Mutating a helical minibinder against a Paenibacillus stress-response barrel protein

The site posed a problem of mixed chemistry. Its helices, strands and loops placed acidic and basic side chains close to nonpolar ones, so a binder had to cover greasy surface while accommodating nearby charges. The target was a stress-response A/B barrel domain-containing protein from Paenibacillus, possibly a single domain of it, and the binder had 80 residues. All structures and binding outcomes here were computed from modeled complexes, not measured.

Target sequence: MVEHLVLFKLKETTTSDQRAEIVETLYTLASIEGIVEFSAGVNHSEEGKSNGFEVGMRIAFRDREALDAYLPSGQHQTTIGKIREHFADVIVLDYTH

Starting binder: NLSEEEEEERRNERKMRRYQRGERNFKEFVRESGDEEMRRKLEELREVIERFVARGGRSEELEEEIRRIVYELMYMMILN

The two are predicted to dock like this:
């Protein structure tokens, strides 16, 4: 199983309604073949360790091949295209278990 | 049931087809954006995929290079 963790930093102009819309749009990715589990949400950590990242996404892929197919896929690109105007930065962490 | 060699060959063929399709998907986005840096990176992706295909999809090193370029293109697309 491959975990694909993504953290999004949003532009300061992004409203709370827009953050919710971003999360909803990310959830449309959940139907992509090879995804075992999906979740996304708005950061509510109070530890002061978030470095400005406001949205998190977790995708569990069945294997490395599924992740490799997802990254360049048209559905992935189209979905990102709808919301990328709000992004200021992104962090990605992939690990296998 | 297929032999282990036949199964590996089919897996490698799927990988090659997926990367080729992915390059075409990026091509559409890059054309619309007009971003020259992305255009040069896409050409790099195409060249590495061609080398990977020439090896029958049997190069972990080339596959890792493809992955790095795909991540770079996605990053540029996300923040462009």
């Amino acid at each position: 199983m491959v975990e694909h963790l993504v953290l999004f930093k949003l532009k300061e102009t992004t409203t709370s309604d827009q953050r919710a819309e971003i999360v909803e749009t990310l959830y449309t990715l959940a139907s992509i073949e090879g995804i075992v589990e999906f979740s996304a949400g708005v950061n509510h950590s109070e530890e002061g360790k978030s470095n400005g990242f406001e949205v998190g996404m977790r995708i569990a892929f069945r294997d490395r091949e599924a992740l490799d197919a997802y990254l360049p896929s048209g559905q992935h690109q189209t979905t990102i295209g709808k919301i990328r105007e709000h992004f200021a930065d992104v962090i990605v962490l992939d690990y296998t278990h | 049931n297929l032999s282990e060699e036949e199964e590996e060959e089919r897996r490698n063929e799927r990988k090659m087809r997926r990367y080729q399709r992915g390059e075409r998907n990026f091509k559409e986005f890059v054309r619309e954006s007009g971003d020259e840096e992305m255009r040069r990176k896409l050409e790099e992706l195409r060249e590495v995929i061609e080398r990977f295909v020439a090896r029958g999809g049997r190069s972990e090193e080339l596959e890792e290079e493809i992955r790095r370029i795909v991540y770079e293109l996605m990053y540029m697309m996300i923040l462009n």

The binder's first and third helices formed the starting interface. On the first, R14 and R18 made salt bridges with target E65, F26 lay against target P72 and Q77, and F29 against target R84. The third ran from R67, paired with target D68, to I78 and L79, both touching target F87. Each variant was built on the best design so far and compared with it. Mutations always refer to the binder.

As a result of F26→W, much predicted affinity was lost. The phenylalanine had rested on target P72 and Q77, whereas the tryptophan variant could not be placed with confidence. The larger indole may not have fitted, though no reliable contacts were available to show it.

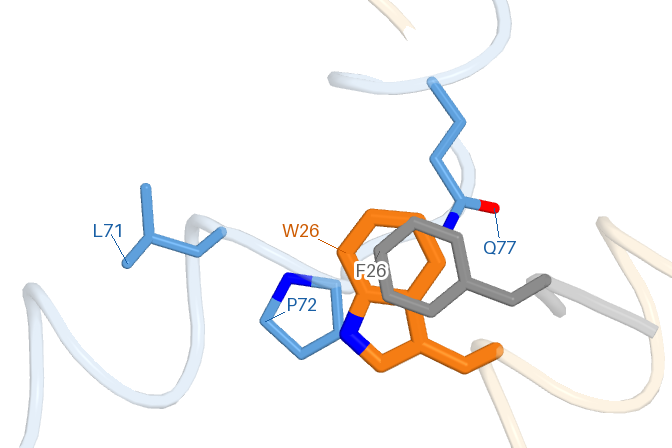
F26→W near target L71, P72 and Q77, with the old side chain gray, the new one orange and target residues blue. The close-ups each come from a single predicted structure, whose polar contacts are dashed; some don't hold up in repeat predictions, and the text doesn't count them.

The predicted binding call for L79→K was a loss. Leucine, near the end of the third helix, had packed against target F87 and D89. Lysine formed a salt bridge with D89 and a hydrogen bond to the target's A88 backbone, but no longer touched F87. Exposed polar contacts compete with water, and these apparently did not repay the lost nonpolar packing.

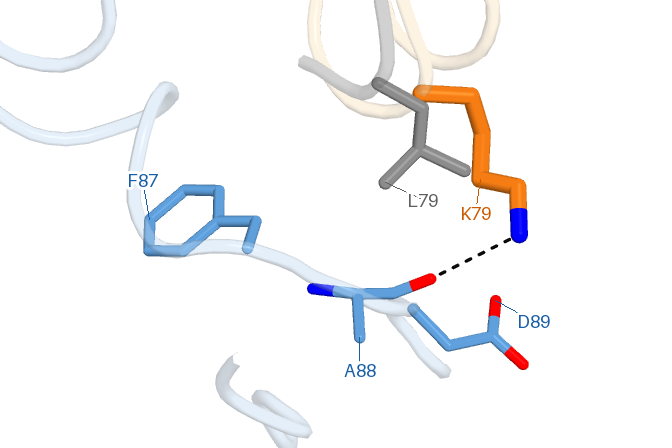
L79→K beside target F87, A88 and D89.

Modeling Y19→D + L79→V suggested far poorer binding. No dependable pose emerged. Y19, on the first helix, had grazed target D68, so aspartate there could have met repulsion, while the shorter valine might have fallen short of target F87. Neither effect was isolated.

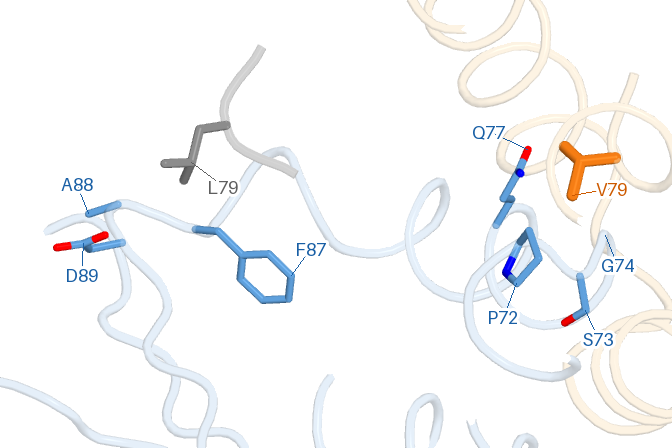
L79→V, with the variant laid onto the earlier design's pose, and target residues including F87, A88 and D89.

Once R14→Y + N80→F was in the sequence, predicted affinity was lower. R14 had paired with target E65, and the terminal N80 had made a backbone hydrogen bond with target R84. Tyrosine could not supply the arginine's charge, but the binding geometry was too uncertain to assign the loss to either mutation.

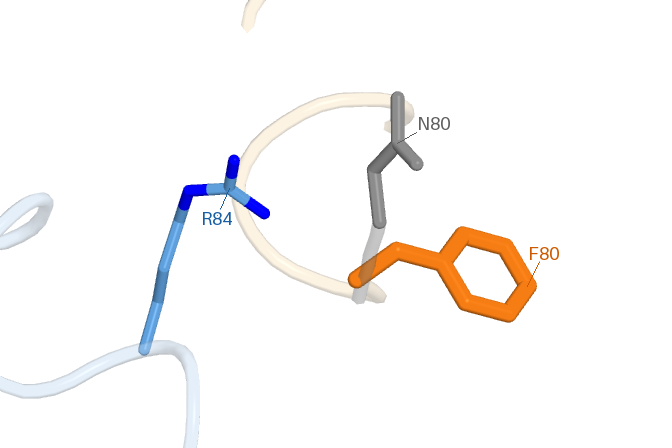
N80→F beside target R84.

The computed effect of F26→Y + L79→F on binding was a reduction. Both mutations enlarged side chains already in contact, one at target P72 and Q77, the other at target F87 and D89. Crowding was plausible, although the model settled on no trustworthy arrangement.

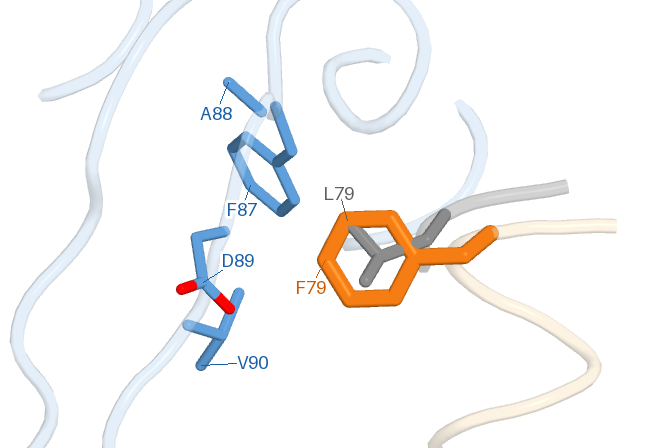
L79→F near target F87, A88, D89 and V90.

In silico, the R67→K variant's affinity declined. Lysine kept the salt bridge with target D68 and remained near the like charge of target R64, but lost the packing that arginine had made against R64. Binder L79 also lost contact with target F87. Charge alone seemed insufficient here, perhaps because arginine's flat guanidinium group offers a packing surface that lysine lacks.

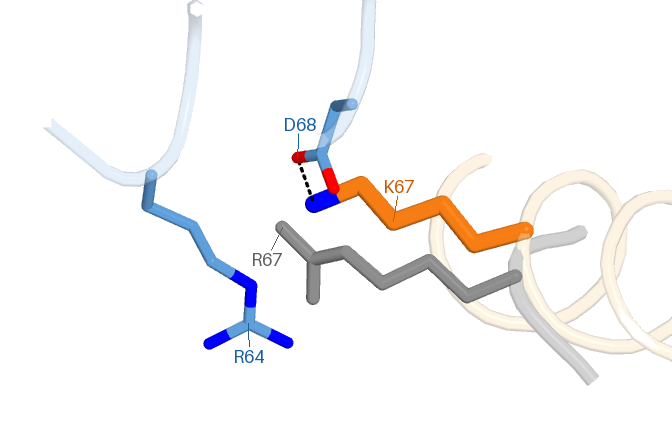
R67→K beside target R64 and D68.

With N80→K, predicted affinity was neither gained nor lost. The backbone hydrogen bond with target R84 gave way to a glancing contact, and binder M77 came off target I80. Those contacts apparently mattered little, and the starting sequence remained the best design so far.

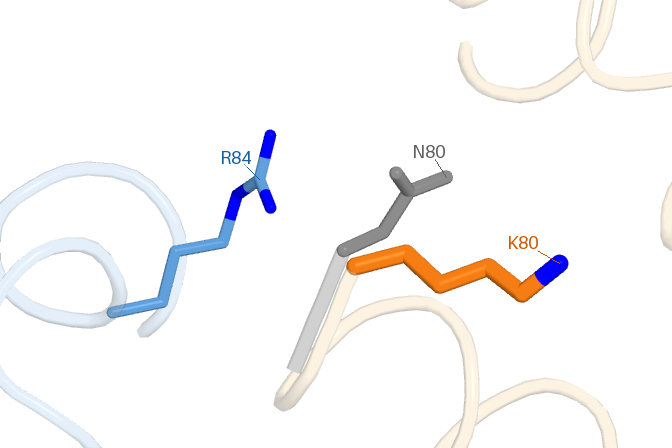
N80→K beside target R84.

The predicted call for E7→L was a gain. Neither residue at this early position in the first helix made steady contact with the target, so the interface did not explain the result. Leucine favors helices and removed a charge from a glutamate-rich stretch, which may have steadied the binder. The mutation was carried forward.

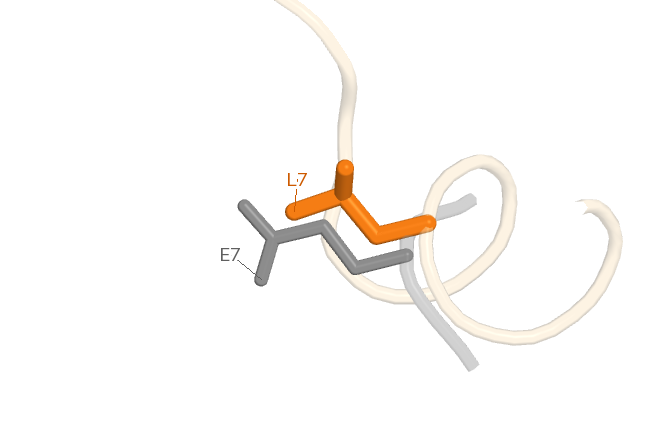
E7→L, with no target residue close enough to be drawn.

Modeling R18→I + M77→I + I78→M suggested far better binding. I18 gave up the arginine's salt bridge with target E65 but stayed against target A69, a small nonpolar surface suited to a hydrocarbon side chain. I77 retained the backbone hydrogen bond with target R84 while losing contact with target Q77. M78 touched target F87 and V90, as isoleucine had, and its flexible chain may have fitted them better. Elsewhere, binder Y71 lost its hydrogen bond to target D94, and binder Y75 left target V90. The contacts did not readily explain so large a gain, and no single mutation could be credited. All three were kept.

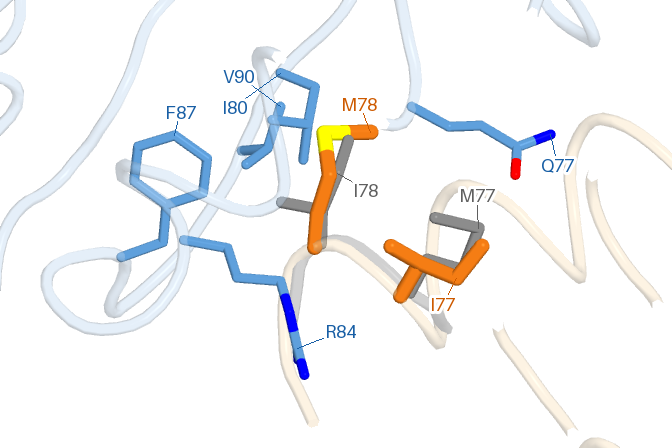
I78→M + M77→I among target Q77, I80, R84, F87 and V90.

Once M78→L was introduced, expected affinity was lower. Leucine still reached target F87 and V90 and even added target I80. Touching more of this nonpolar patch was therefore no guarantee of improvement, and unbranched methionine may simply have followed its shape with less strain. M78 stayed.

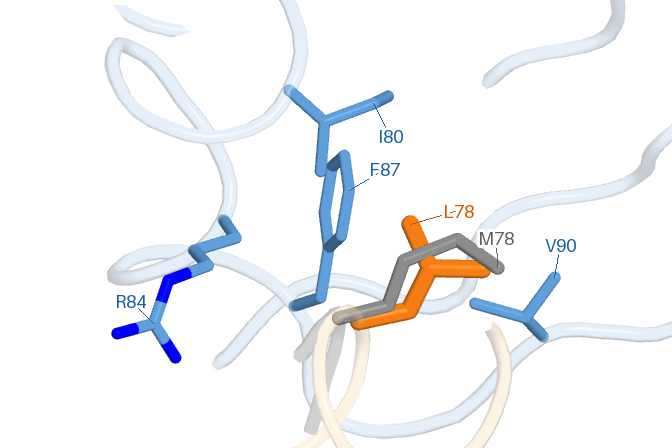
M78→L among target I80, R84, F87 and V90.

The predicted effect of F26→L + I49→V was neutral. L26 held on to target P72 but not Q77, and position 49, in the second helix, made no steady target contact before or after. Binder I18 picked up target E65 and D68, and binder Y19 formed a hydrogen bond to D68. Meanwhile, binder N25 lost its hydrogen bond to the target's P72 backbone, and binder F29 and R67 stopped packing against target R84 and D68, respectively. These shifts may have balanced out, and the pair was not kept.

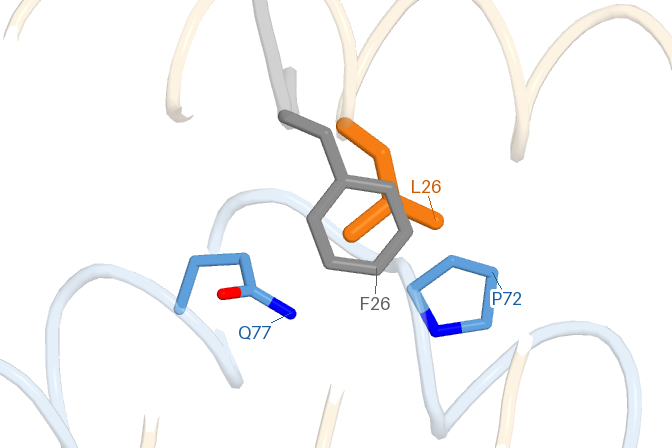
F26→L beside target P72 and Q77.

In silico, the R14→Y + I77→W variant's affinity fell sharply. Y14 only brushed target A69, leaving no salt bridge from this position to target E65. W77 kept the backbone hydrogen bond and spread across target Q77, I80, G81 and R84. Binder F29 moved from target R84 to Q77, and binder Y75 gained a hydrogen bond to target D89. The lost charge pair, the bulky indole or both could have been responsible.

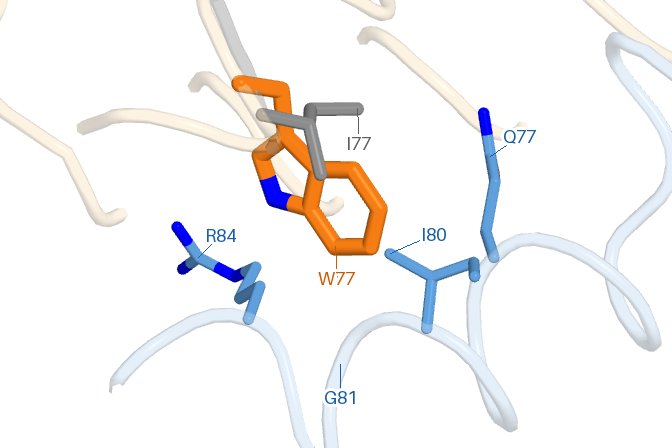
I77→W against target Q77, I80, G81 and R84.

As a result of F26→Y alone, predicted affinity dropped steeply. Tyrosine preserved the packing on target P72 and Q77 and added a hydrogen bond to the target's L71 backbone, but binder V70 lost its hold on P72. Together with the tryptophan result and the apparent tolerance of leucine, this suggested little room for anything larger than phenylalanine, even when it offered a hydrogen bond.

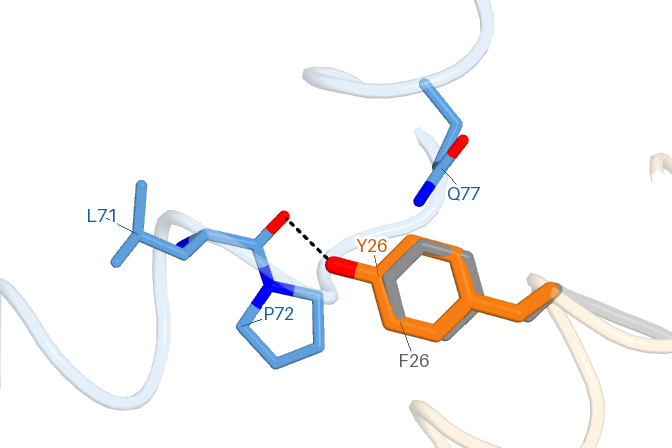
F26→Y beside target L71, P72 and Q77.

The predicted call for G22→Y + E63→Y + R67→W was a large loss. G22, on the first helix, had lightly touched target P72 and Q77, and may have lacked space for a ring. Replacing E63 removed a like charge near target D68, but replacing R67 removed that aspartate's salt-bridge partner. With no credible pose, these effects could not be separated.

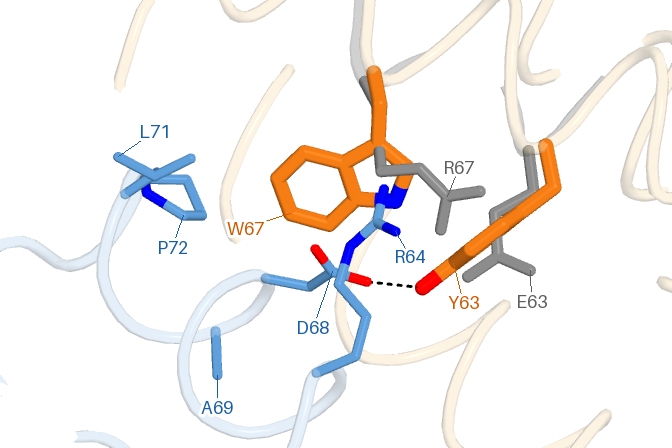
R67→W + E63→Y near target R64, D68, A69, L71 and P72.

Modeling Y19→D + F29→Y + L79→R suggested much poorer binding. The variant's position on the target was again unresolved. It introduced an acid where Y19 had skimmed target D68, a hydroxyl on the ring that had packed against target R84, and a charge in place of the leucine on target F87. The first and last echoed earlier unfavorable variants, though none was isolated here.

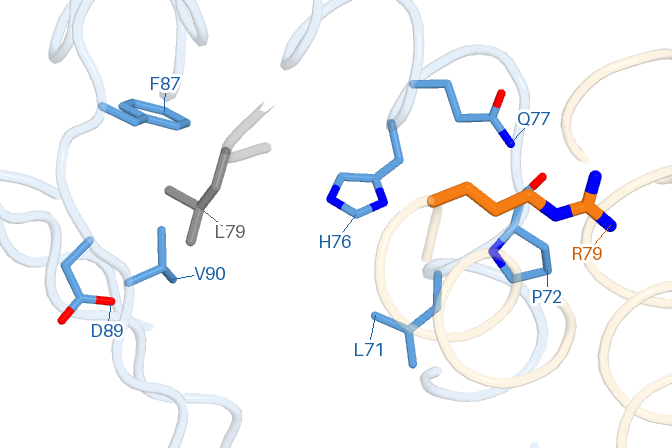
L79→R, with the variant laid onto the earlier design's pose, and target residues including F87, D89 and V90.

Once Y19→F + F26→L was in the sequence, predicted affinity was higher. F19 packed against target D68, which tyrosine had only grazed, and L26 kept target P72 while releasing Q77. Binder R14 gained a salt bridge with target D63, and binder K15 and I18 settled against target E65. The hydrogen bond from binder N25 was lost, as was the packing of binder F29 on target R84 and binder M74 on target H76. Because F26→L had been neutral alongside I49→V, removing the hydroxyl at position 19 may have helped the first helix seat more closely, but Y19→F was never tried alone. Both mutations were kept.

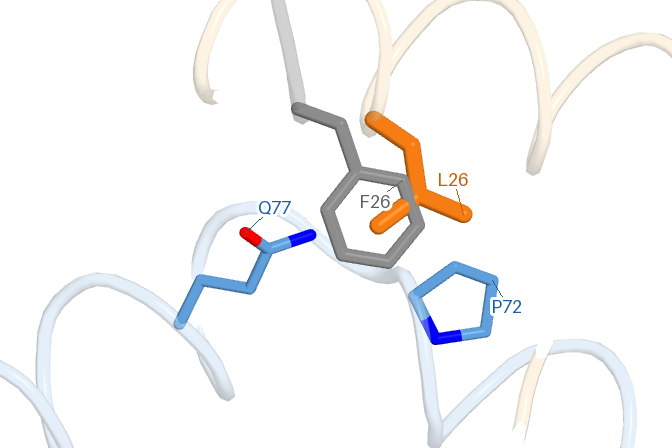
F26→L near target P72 and Q77.

This variant was the best overall, carrying E7→L + R18→I + Y19→F + F26→L + M77→I + I78→M. Its interface was modeled with confidence, and it was predicted to bind far better than the starting design.

Final binder: NLSEEELEERRNERKMRIFQRGERNLKEFVRESGDEEMRRKLEELREVIERFVARGGRSEELEEEIRRIVYELMYMIMLN

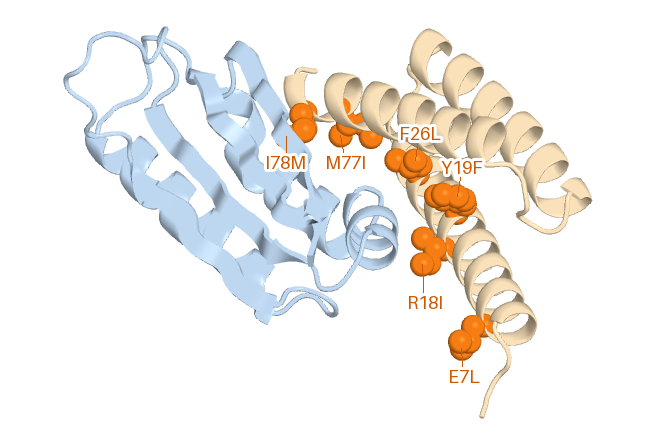
The whole final complex, with the target pale blue, the binder pale orange and side chains that differ from the start as orange spheres.

Overall, the predictions favored positive charge toward the target's acidic residues, with binder R11 paired to E65, R14 to D63 and R67 to D68, where arginine outperformed lysine. Beside these, they favored nonpolar packing from binder I18 and F19 over target E65, D68 and A69, although both arrived with other mutations. Target P72 was best served by modest nonpolar side chains, binder L26 and V70. The target's I80, F87 and V90 patch favored flexible methionine at binder position 78 and leucine at 79, with binder I77 holding target R84 through a backbone hydrogen bond. Away from the interface, leucine was preferred to glutamate at position 7.

The predictions argued against tyrosine or tryptophan at binder position 26 and against trading the packing of L79 for a salt bridge. Less certainly, because they appeared only in combinations, they disfavored aspartate at 19 and large aromatics at 14, 22, 67 and 77. On this surface, added contacts or hydrogen bonds appeared to count for less than side chains of suitable size and shape.